Scientist: The target is bacterial Endonuclease V: MDNPGSGADLKLRHVHPWDLSPAEARALQMRLAPRVVREDRLGEIRRVAGVDVGFEEGGRITRAVVSVLSWPELAPLEDVVARSPTRFPYVPGLLSFRELPAVLEALEGLSALPDLLFCDGQGIAHPRRFGIAAHLGVLTDLPAIGVGKTRLIGTHEAVPEERGAWRALYDKEEVIGAVLRTRTRVKPVYVSVGHCLSLETAVELVLKAAPRYRLPEPIRRADRLASQSTGRDQVLHGGVCSSP

The starting design is a 70-residue minibinder: QINVPTVMTSEQLGEFVKKHGKELVEHPGKVFEIFVKNLRAALPDASKEEIEALAREAVAYFKKEYRRLQ

A model of the two together, with the target as the first chain:
């Protein structure tokens, strides 16, 4: 009667159907990509989330993990795991259509929304400038950064070995991201804007989120929990993760 | 021989990763070239850069799924 239904009050800026053909999905990417805000539109940051996605039952189930950490302390605050049927086929370039329904469910399960999303994948460093971080950012209107483990597109010059060094990632003459050395002499990460950030701010935030390891702590925690959710720890269904 | 459709149902994906996952991890360059060939045939109007990007995405995606099955 007085229960509003969701804990985190997630209100989507855009709502679109998910049962699209590949051609319709590509057209949607092209239509929504100009909605990405590539300038800083950040408030105070106190809560950051890492987002990671895996699959179960041969791909029939999408498992999404959202891990919220305090900022700047990076102390764990809340984790949510959501599982939902996978309704979109695997199509190169359209992975977010397979993954985001479960991610949105996980975000709805949070007690409070994060101020910033770190997504395992690309933002605008994508053929249509609309990787998972950009897609999620535009739908939720939350600031979002894509942090890729490997290059999807673009070229760059060699990145110096020292932590904090970076080089622009180009697609032709457009800067689409940054190749960032988060840890001295360790393979860099590929940073790109998802939503509501400049690239320079995204680089700074990724460095602060990765004080010791190659990947940002929110992503590392989400990945660990996504791995733990397979088979053995099937106690959780769309709630806060209770196992370590 | 690896024969990769450009669109896979979830069931086809699971079968592919189970069947070929070890080769994807051990020989990603070979698998990349197969993906490029298949994607070029399916997307004749796509640029070389887009085809290679999609192939890189595919290799990374399937390697991640294979590791999680282990």
């Amino acid at each position: 009667m007085d229960n509003p239904g969701s804990g985190a009050d997630l209100k989507l800026r855009h709502v679109h159907p998910w049962d699209l053909s590949p051609a319709e999905a590509r057209a949607l990417q092209m239509r929504l990509a100009p909605r990405v805000v590539r300038e800083d539109r950040l408030g105070e940051i106190r809560r950051v989330a890492g987002v990671d996605v895996g699959f179960e039952e041969g791909g029939r189930i999408t498992r999404a993990v959202v891990s919220v950490l305090s900022w700047p302390e990076l102390a764990p605050l809340e984790d949510v795991v959501a599982r939902s049927p996978t309704r979109f086929p695997y199509v190169p370039g359209l992975l977010s259509f397979r993954e985001l329904p479960a991610v949105l469910e996980a975000l709805e399960g949070l007690s409070a929304l994060p101020d910033l999303l770190f997504c395992d994948g690309q933002g605008i460093a994508h053929p249509r400038r609309f990787g998972i971080a950009a897609h999620l950012g535009v739908l939720t209107d939350l600031p979002a950064i894509g942090v890729g483990k490997t290059r999807l597109i673009g070229t760059h010059e060699a990145v110096p070995e020292e932590r904090g060094a970076w080089r622009a990632l180009y697609d032709k003459e457009e800067v689409i991201g940054a190749v960032l050395r988060t840890r001295t002499r360790v393979k860099p990460v590929y940073v790109s804007v998802g939503h509501c950030l400049s690239l320079e701010t995204a680089v700074e935030l990724v460095l602060k989120a990765a004080p010791r390891y190659r990947l940002p702590e929110p992503i590392r925690r989400a990945d660990r929990l996504a791995s733990q959710s397979t088979g053995r720890d099937q106690v959780l269904h769309g709630g806060v993760c209770s196992s370590p | 021989q690896i024969n990769v459709p450009t669109v896979m149902t979830s069931e086809q994906l699971g079968e592919f990763v189970k069947k070929h996952g070890k080769e994807l991890v051990e020989h990603p360059g070979k698998v990349f070239e197969i993906f490029v060939k298949n994607l070029r045939a399916a997307l004749p109007d796509a640029s070389k850069e887009e085809i290679e990007a999609l192939a890189r995405e595919a290799v990374a995606y399937f390697k991640k799924e294979y590791r999680r099955l282990q």

Where does it sit on the target?

Colleague: Mostly its third helix does the touching, running from target Arg128, Leu152 and Ile153, past the target loop carrying Tyr90 and Pro92, to an acidic patch of target Asp52, Asp120 and Asp223. The binder's opening loop and first helix add contacts near target Tyr90 and Gly58. All structures and binding outcomes here are computed predictions, not laboratory measurements.

Scientist: Taking the starting binder as the reference, does changing its threonine 6 to alanine strengthen or weaken the complex?

Colleague: Neither, by the prediction, so the reference stays. Both residues only graze target Tyr90, Val91 and Pro92 from the opening loop, which suggests the threonine hydroxyl contributes little.

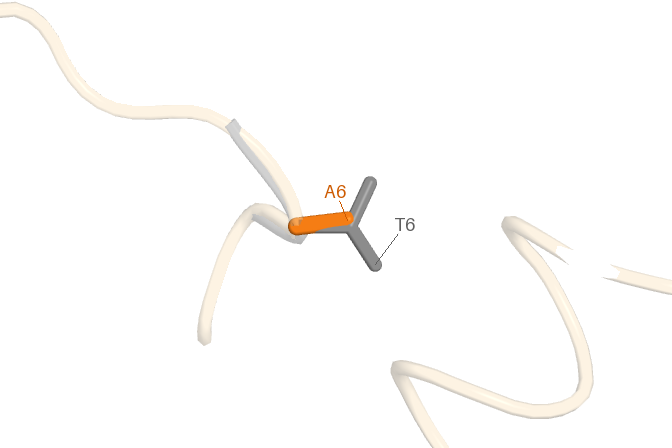
Threonine 6 to alanine, with the old side chain gray and the new one orange; target residues, blue in close-ups, are too distant to appear here. These views use one predicted model apiece and draw its polar contacts as dashes; the description keeps to bonds found in a majority of the models.

Scientist: What does arginine 56 to glutamate do to the strength of the complex?

Colleague: It is predicted to weaken it greatly, and is dropped. In the third helix, binder Arg56 lies against target Arg151 despite their shared charge, and hydrogen bonds to the backbone of target Leu152. Glutamate looks like a better charge match but cannot donate that bond, which may matter. The variant has no reliable placement, so its new contacts are unknown.

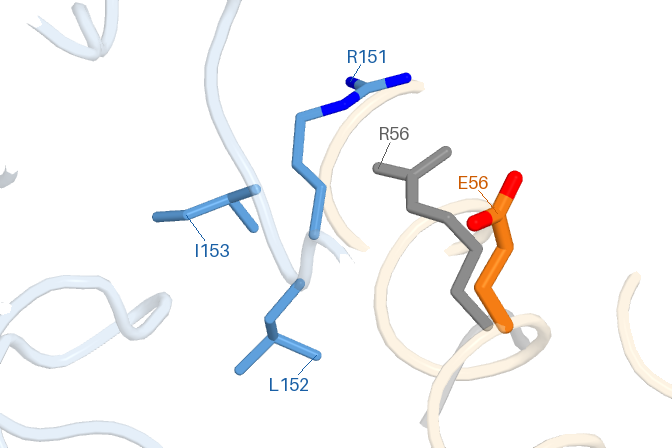
Arginine 56 to glutamate, with target Arg151, Leu152 and Ile153.

Scientist: Would threonine 6 to glycine with glutamate 50 to phenylalanine give me a better binder?

Colleague: No, a worse one is predicted, and the reference holds. Binder position 6 stays marginal, while position 50, in the third helix, trades a salt bridge with target Arg128 for packing against target Pro127. Binder Gly14 also loses its backbone hydrogen bond. The missing charge pair or a floppier loop could be responsible; this round cannot separate them.

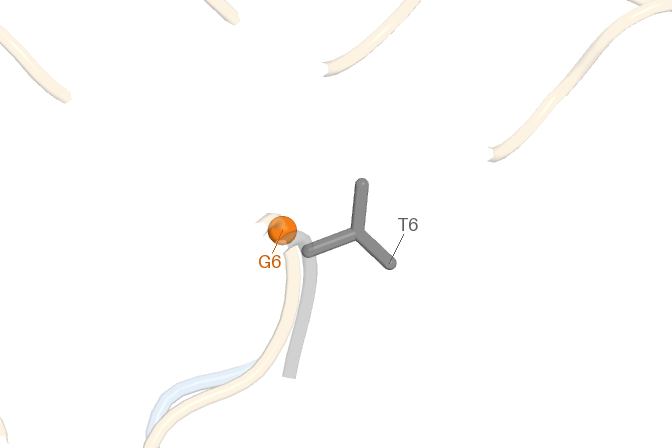
Threonine 6 to glycine, with no target residue near enough to draw.

Scientist: How would you characterise alanine 58 to leucine with alanine 60 to glutamate?

Colleague: Unfavourable: predicted binding suffers, so neither is kept. Both third-helix alanines hardly reach the target. Binder Leu58 now meets target Tyr90 and Pro92, binder Glu60 meets target Thr150, and salt bridges appear elsewhere. These added contacts do not explain the decline.

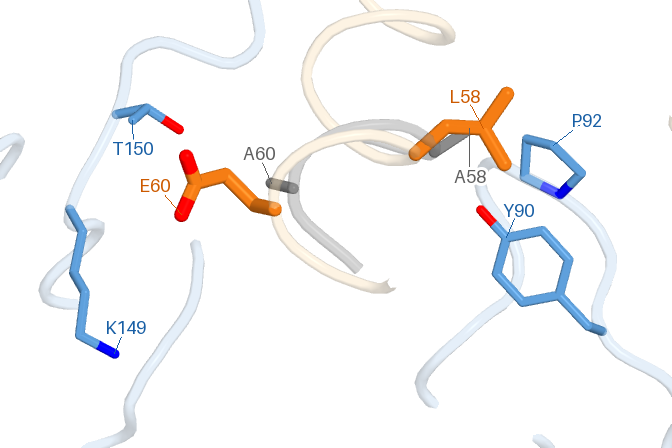
Alanine 58 to leucine and alanine 60 to glutamate, with target Tyr90, Pro92, Lys149 and Thr150.

Scientist: Does glycine 14 to histidine give better affinity than the reference has?

Colleague: Yes, far better predicted affinity, and this becomes the reference. In the first helix, a backbone hydrogen bond to target Gly58 gives way to histidine resting against that residue. Binder Arg67 gains a salt bridge with target Asp223 and binder Arg68 reaches target Ser227, though binder Tyr61 leaves target Phe55. Plausibly the ring covers the exposed target backbone, while replacing a flexible glycine steadies the helix.

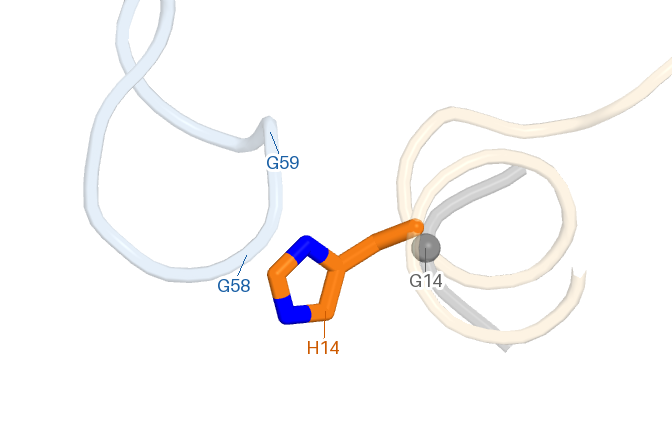
Glycine 14 to histidine, with target Gly58 and Gly59.

Scientist: Does phenylalanine 35 to methionine leave affinity intact?

Colleague: Predicted affinity actually increases, and the change is carried forward. In the second helix, binder Phe35 has no lasting target contact, and methionine only brushes target Tyr90. Packing against target Pro89 and Pro92 even diminishes, so the contacts do not account for the gain. A flexible side chain might let the binder's helices settle differently.

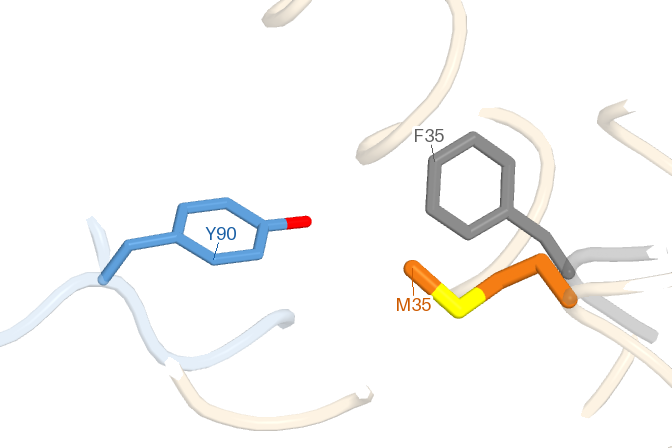
Phenylalanine 35 to methionine, with target Tyr90.

Scientist: Do leucine 39 to valine and glutamate 65 to serine together strengthen or weaken the complex?

Colleague: They are predicted to do neither, so the reference stays. Binder Leu39, in the second helix, skims target Pro92, and binder Glu65, in the third, leans on target Phe55. Their shorter replacements lose touch with the target, suggesting those contacts are dispensable here.

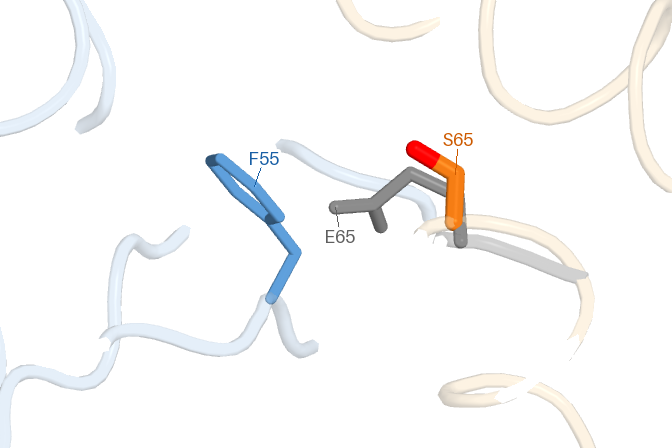
Glutamate 65 to serine, with target Phe55.

Scientist: What does valine 7 to glutamate do to the complex's strength?

Colleague: Nothing notable is predicted, and the reference is unchanged. Either residue in this binder loop sits against target Val91. Glutamate's carbon stem can presumably stand in for valine.

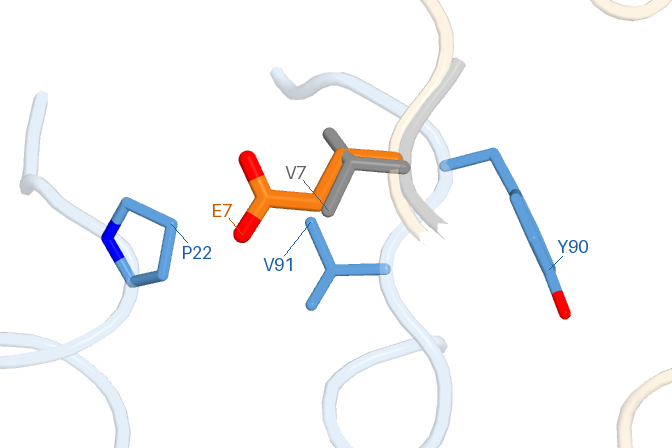
Valine 7 to glutamate, with target Pro22, Tyr90 and Val91.

Scientist: Would ordering methionine 8 to glycine get me a better binder?

Colleague: No, an equivalent one is expected, so methionine stays. This loop position stops packing against target Tyr90 but keeps its backbone hydrogen bond to it, which needs no side chain. Binder Tyr61 also regains target Phe55, perhaps compensating.

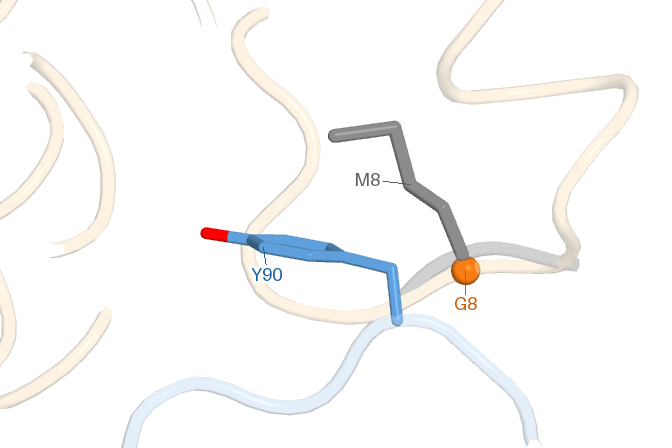
Methionine 8 to glycine, with target Tyr90.

Scientist: Characterise the effect of leucine 13 to lysine.

Colleague: Neutral: modelled binding is unaltered, and leucine remains. Both residues reach from the first helix to target Tyr90. Lysine brings a positive charge near target Arg98, but its long carbon chain seems to preserve enough packing for that to be tolerated.

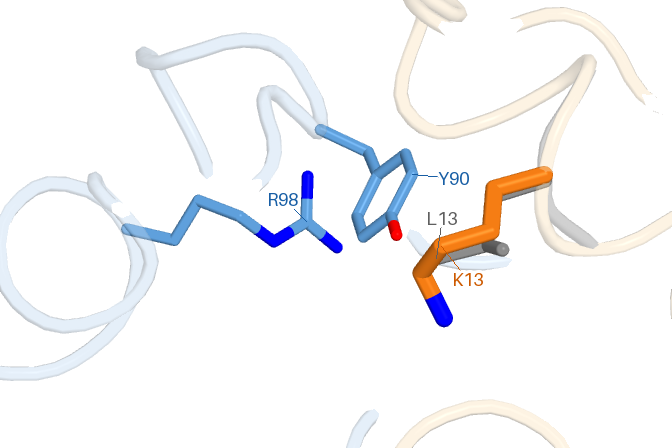
Leucine 13 to lysine, with target Tyr90 and Arg98.

Scientist: Does alanine 53 to valine with glutamate 57 to valine improve on the reference's affinity?

Colleague: No, predicted affinity is far poorer, and both third-helix changes are dropped. Binder position 53 shifts from target Leu152 and Ile153 to Pro127 and Ile153. Binder position 57 keeps target Leu152 but loses target Leu95 and its hydrogen bond to the backbone of target Gly93, which valine's side chain cannot make. Binder Tyr61 also loses its bond to target Arg98. The helix may sit differently, though neither change can be blamed alone.

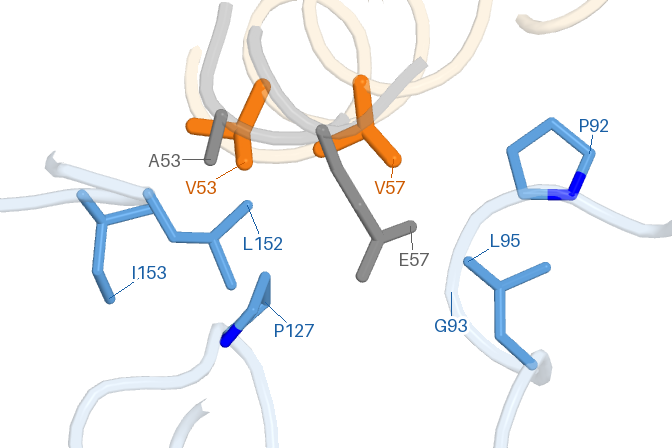
Alanine 53 to valine and glutamate 57 to valine, with target Pro92, Gly93, Leu95, Pro127, Leu152 and Ile153.

Scientist: Does asparagine 3 to aspartate leave affinity intact?

Colleague: Yes, computed affinity is intact, and the reference stands. Neither residue in the opening loop makes a persistent target contact, so the added charge probably has little to act on.

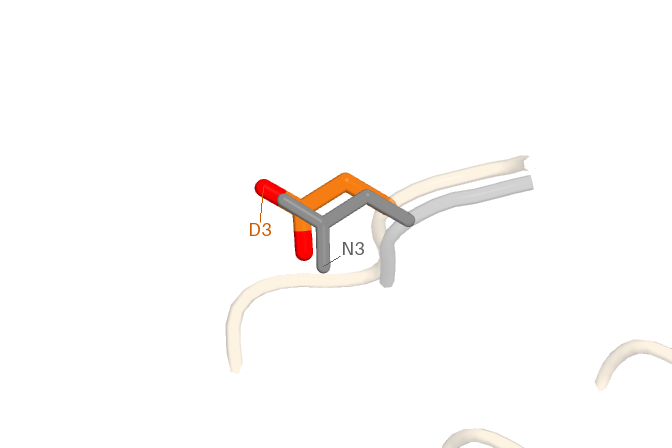
Asparagine 3 to aspartate, with no target residue close enough to show.

Scientist: Does alanine 53 to lysine with phenylalanine 62 to glycine strengthen or weaken the complex?

Colleague: It weakens it greatly in the prediction, so neither is kept. Binder Ala53 nestles against target Leu152 and Ile153, and binder Phe62 against target Tyr90. The variant cannot be placed with any certainty. Lysine might crowd a snug nonpolar spot, while glycine removes an aromatic ring and might loosen the third helix; either or both could matter.

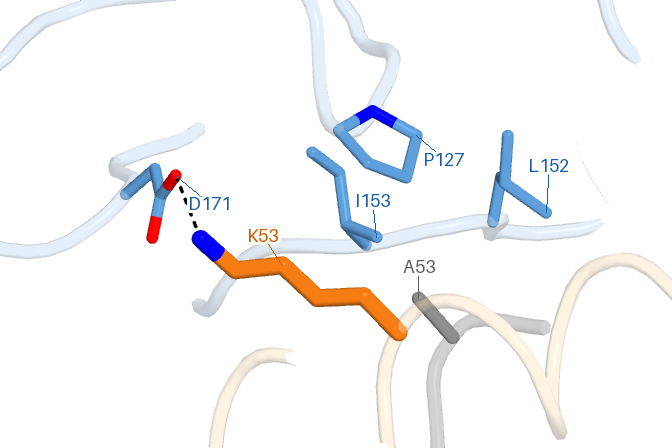
Alanine 53 to lysine, with target Pro127, Leu152, Ile153 and Asp171.

Scientist: What does valine 7 to glutamate do when paired with glutamate 65 to glutamine?

Colleague: The pair is predicted to strengthen the complex, and both enter the reference. Binder position 7 still touches target Val91, and binder position 65 target Phe55, so the contacts offer no explanation. Since the position 7 change was neutral alone, the gain probably comes from glutamine or the combination. An uncharged amide may sit more comfortably beside an aromatic ring and near the acidic patch.

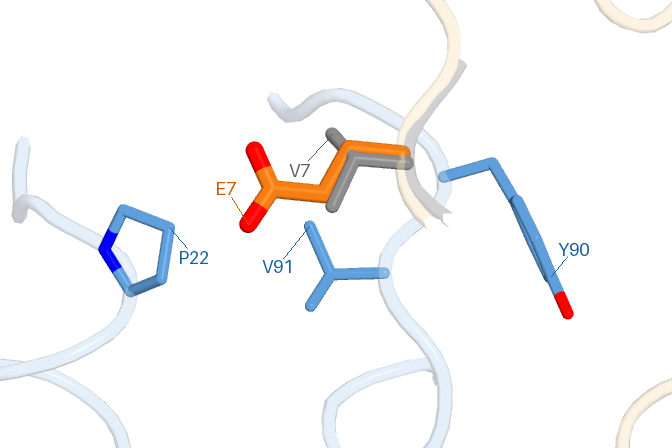
Valine 7 to glutamate, with target Pro22, Tyr90 and Val91.

Scientist: Would glutamate 11 to threonine with alanine 60 to leucine give me a better binder than I have now?

Colleague: No, an equivalent one is predicted, and the reference stays. In the first helix, threonine largely gives up glutamate's contact with target Arg60, while in the third, leucine closes the gap to target Thr150. The effects could cancel, or both could be small.

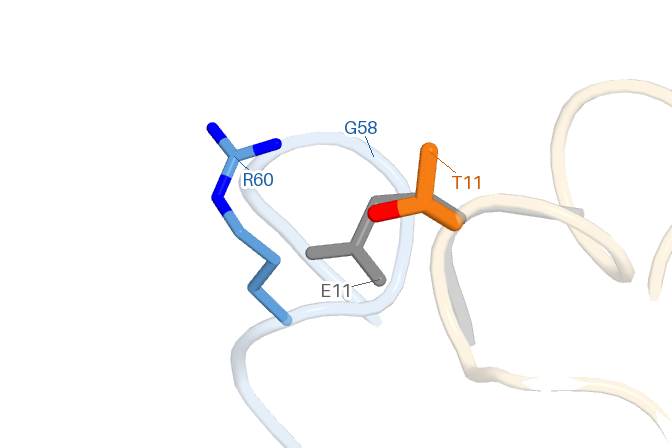
Glutamate 11 to threonine, with target Gly58 and Arg60.

Scientist: How would you describe the effect of phenylalanine 62 to tyrosine?

Colleague: Neutral for predicted binding, so it is not adopted. Either ring lies against target Tyr90. Binder Ser10 and Glu57 gain hydrogen bonds to target Gly59 and Tyr90 respectively, while binder Met8 loses its packing there. The extra hydroxyl appears to be accommodated without net benefit.

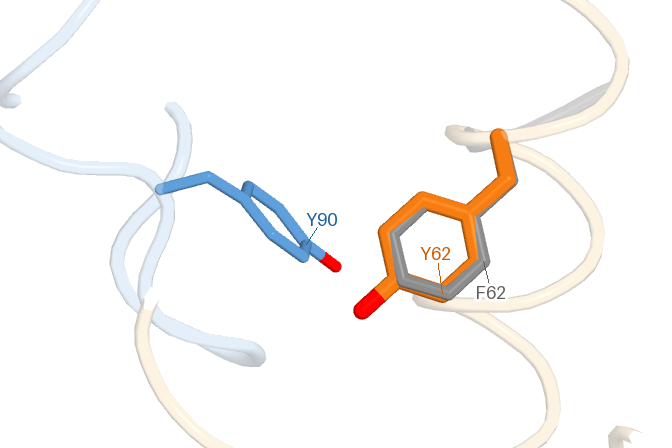
Phenylalanine 62 to tyrosine, with target Tyr90.

Scientist: Does phenylalanine 62 to tryptophan give better affinity than the reference?

Colleague: No, predicted affinity is about equal, and phenylalanine stays. The larger ring keeps the contact with target Tyr90, suggesting that any of these aromatic side chains serves.

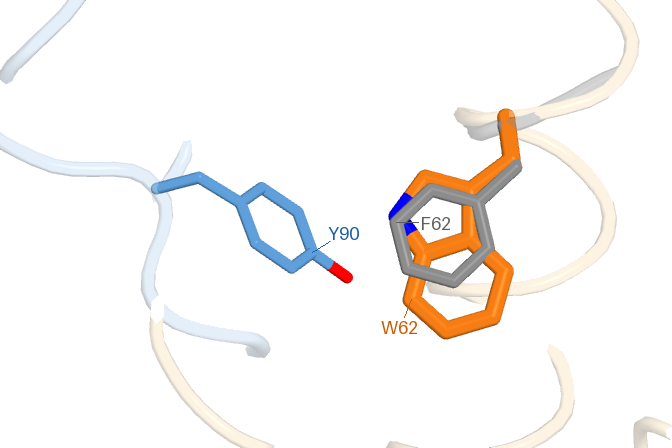
Phenylalanine 62 to tryptophan, with target Tyr90.

Scientist: Which design is best overall?

Colleague: The one combining glycine 14 to histidine, phenylalanine 35 to methionine, valine 7 to glutamate and glutamate 65 to glutamine. It is predicted to bind far better than the start, with a confidently modelled interface. Its sequence is: QINVPTEMTSEQLHEFVKKHGKELVEHPGKVFEIMVKNLRAALPDASKEEIEALAREAVAYFKKQYRRLQ

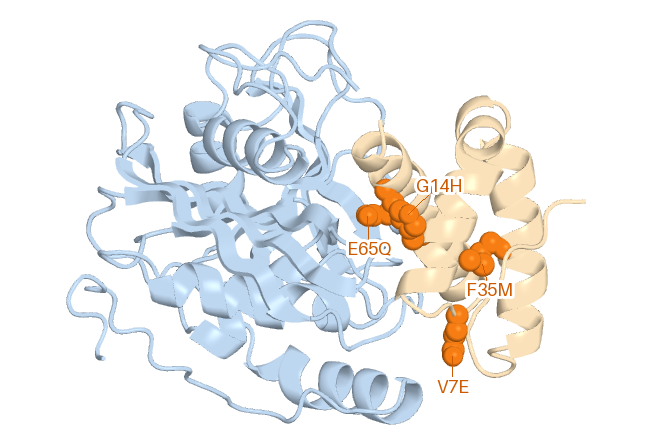
The whole final complex, with the target pale blue, the binder pale orange and side chains that differ from the start as orange spheres.

Scientist: So what does this target want from a binder?

Colleague: The predictions favor a third helix with small Ala53 against target Leu152 and Ile153, Arg56 and Glu57 hydrogen bonding to the target backbone, and Glu50 pairing with target Arg128. Aromatic binder residues at 61 and 62 meet target Tyr90, and binder Lys64, Arg67 and Arg68 answer the acidic patch. Binder positions 61, 64, 67 and 68 are never varied, so their importance is inferred from contacts alone.

Beyond that, the predictions favor histidine at binder position 14 against target Gly58, methionine at 35, and glutamine at 65 together with glutamate at 7. Binder positions 3, 8 and 13 tolerate the changes tried, with position 8 bonding to the target through its backbone.

They argue against glutamate at binder position 56, however attractive the nearby positive charge looks. Evidence from paired changes also counsels against enlarging binder Ala53, putting nonpolar residues at 50 or 57, stripping the ring from 62, or combining leucine at 58 with glutamate at 60, a pair that adds contacts yet lowers predicted binding.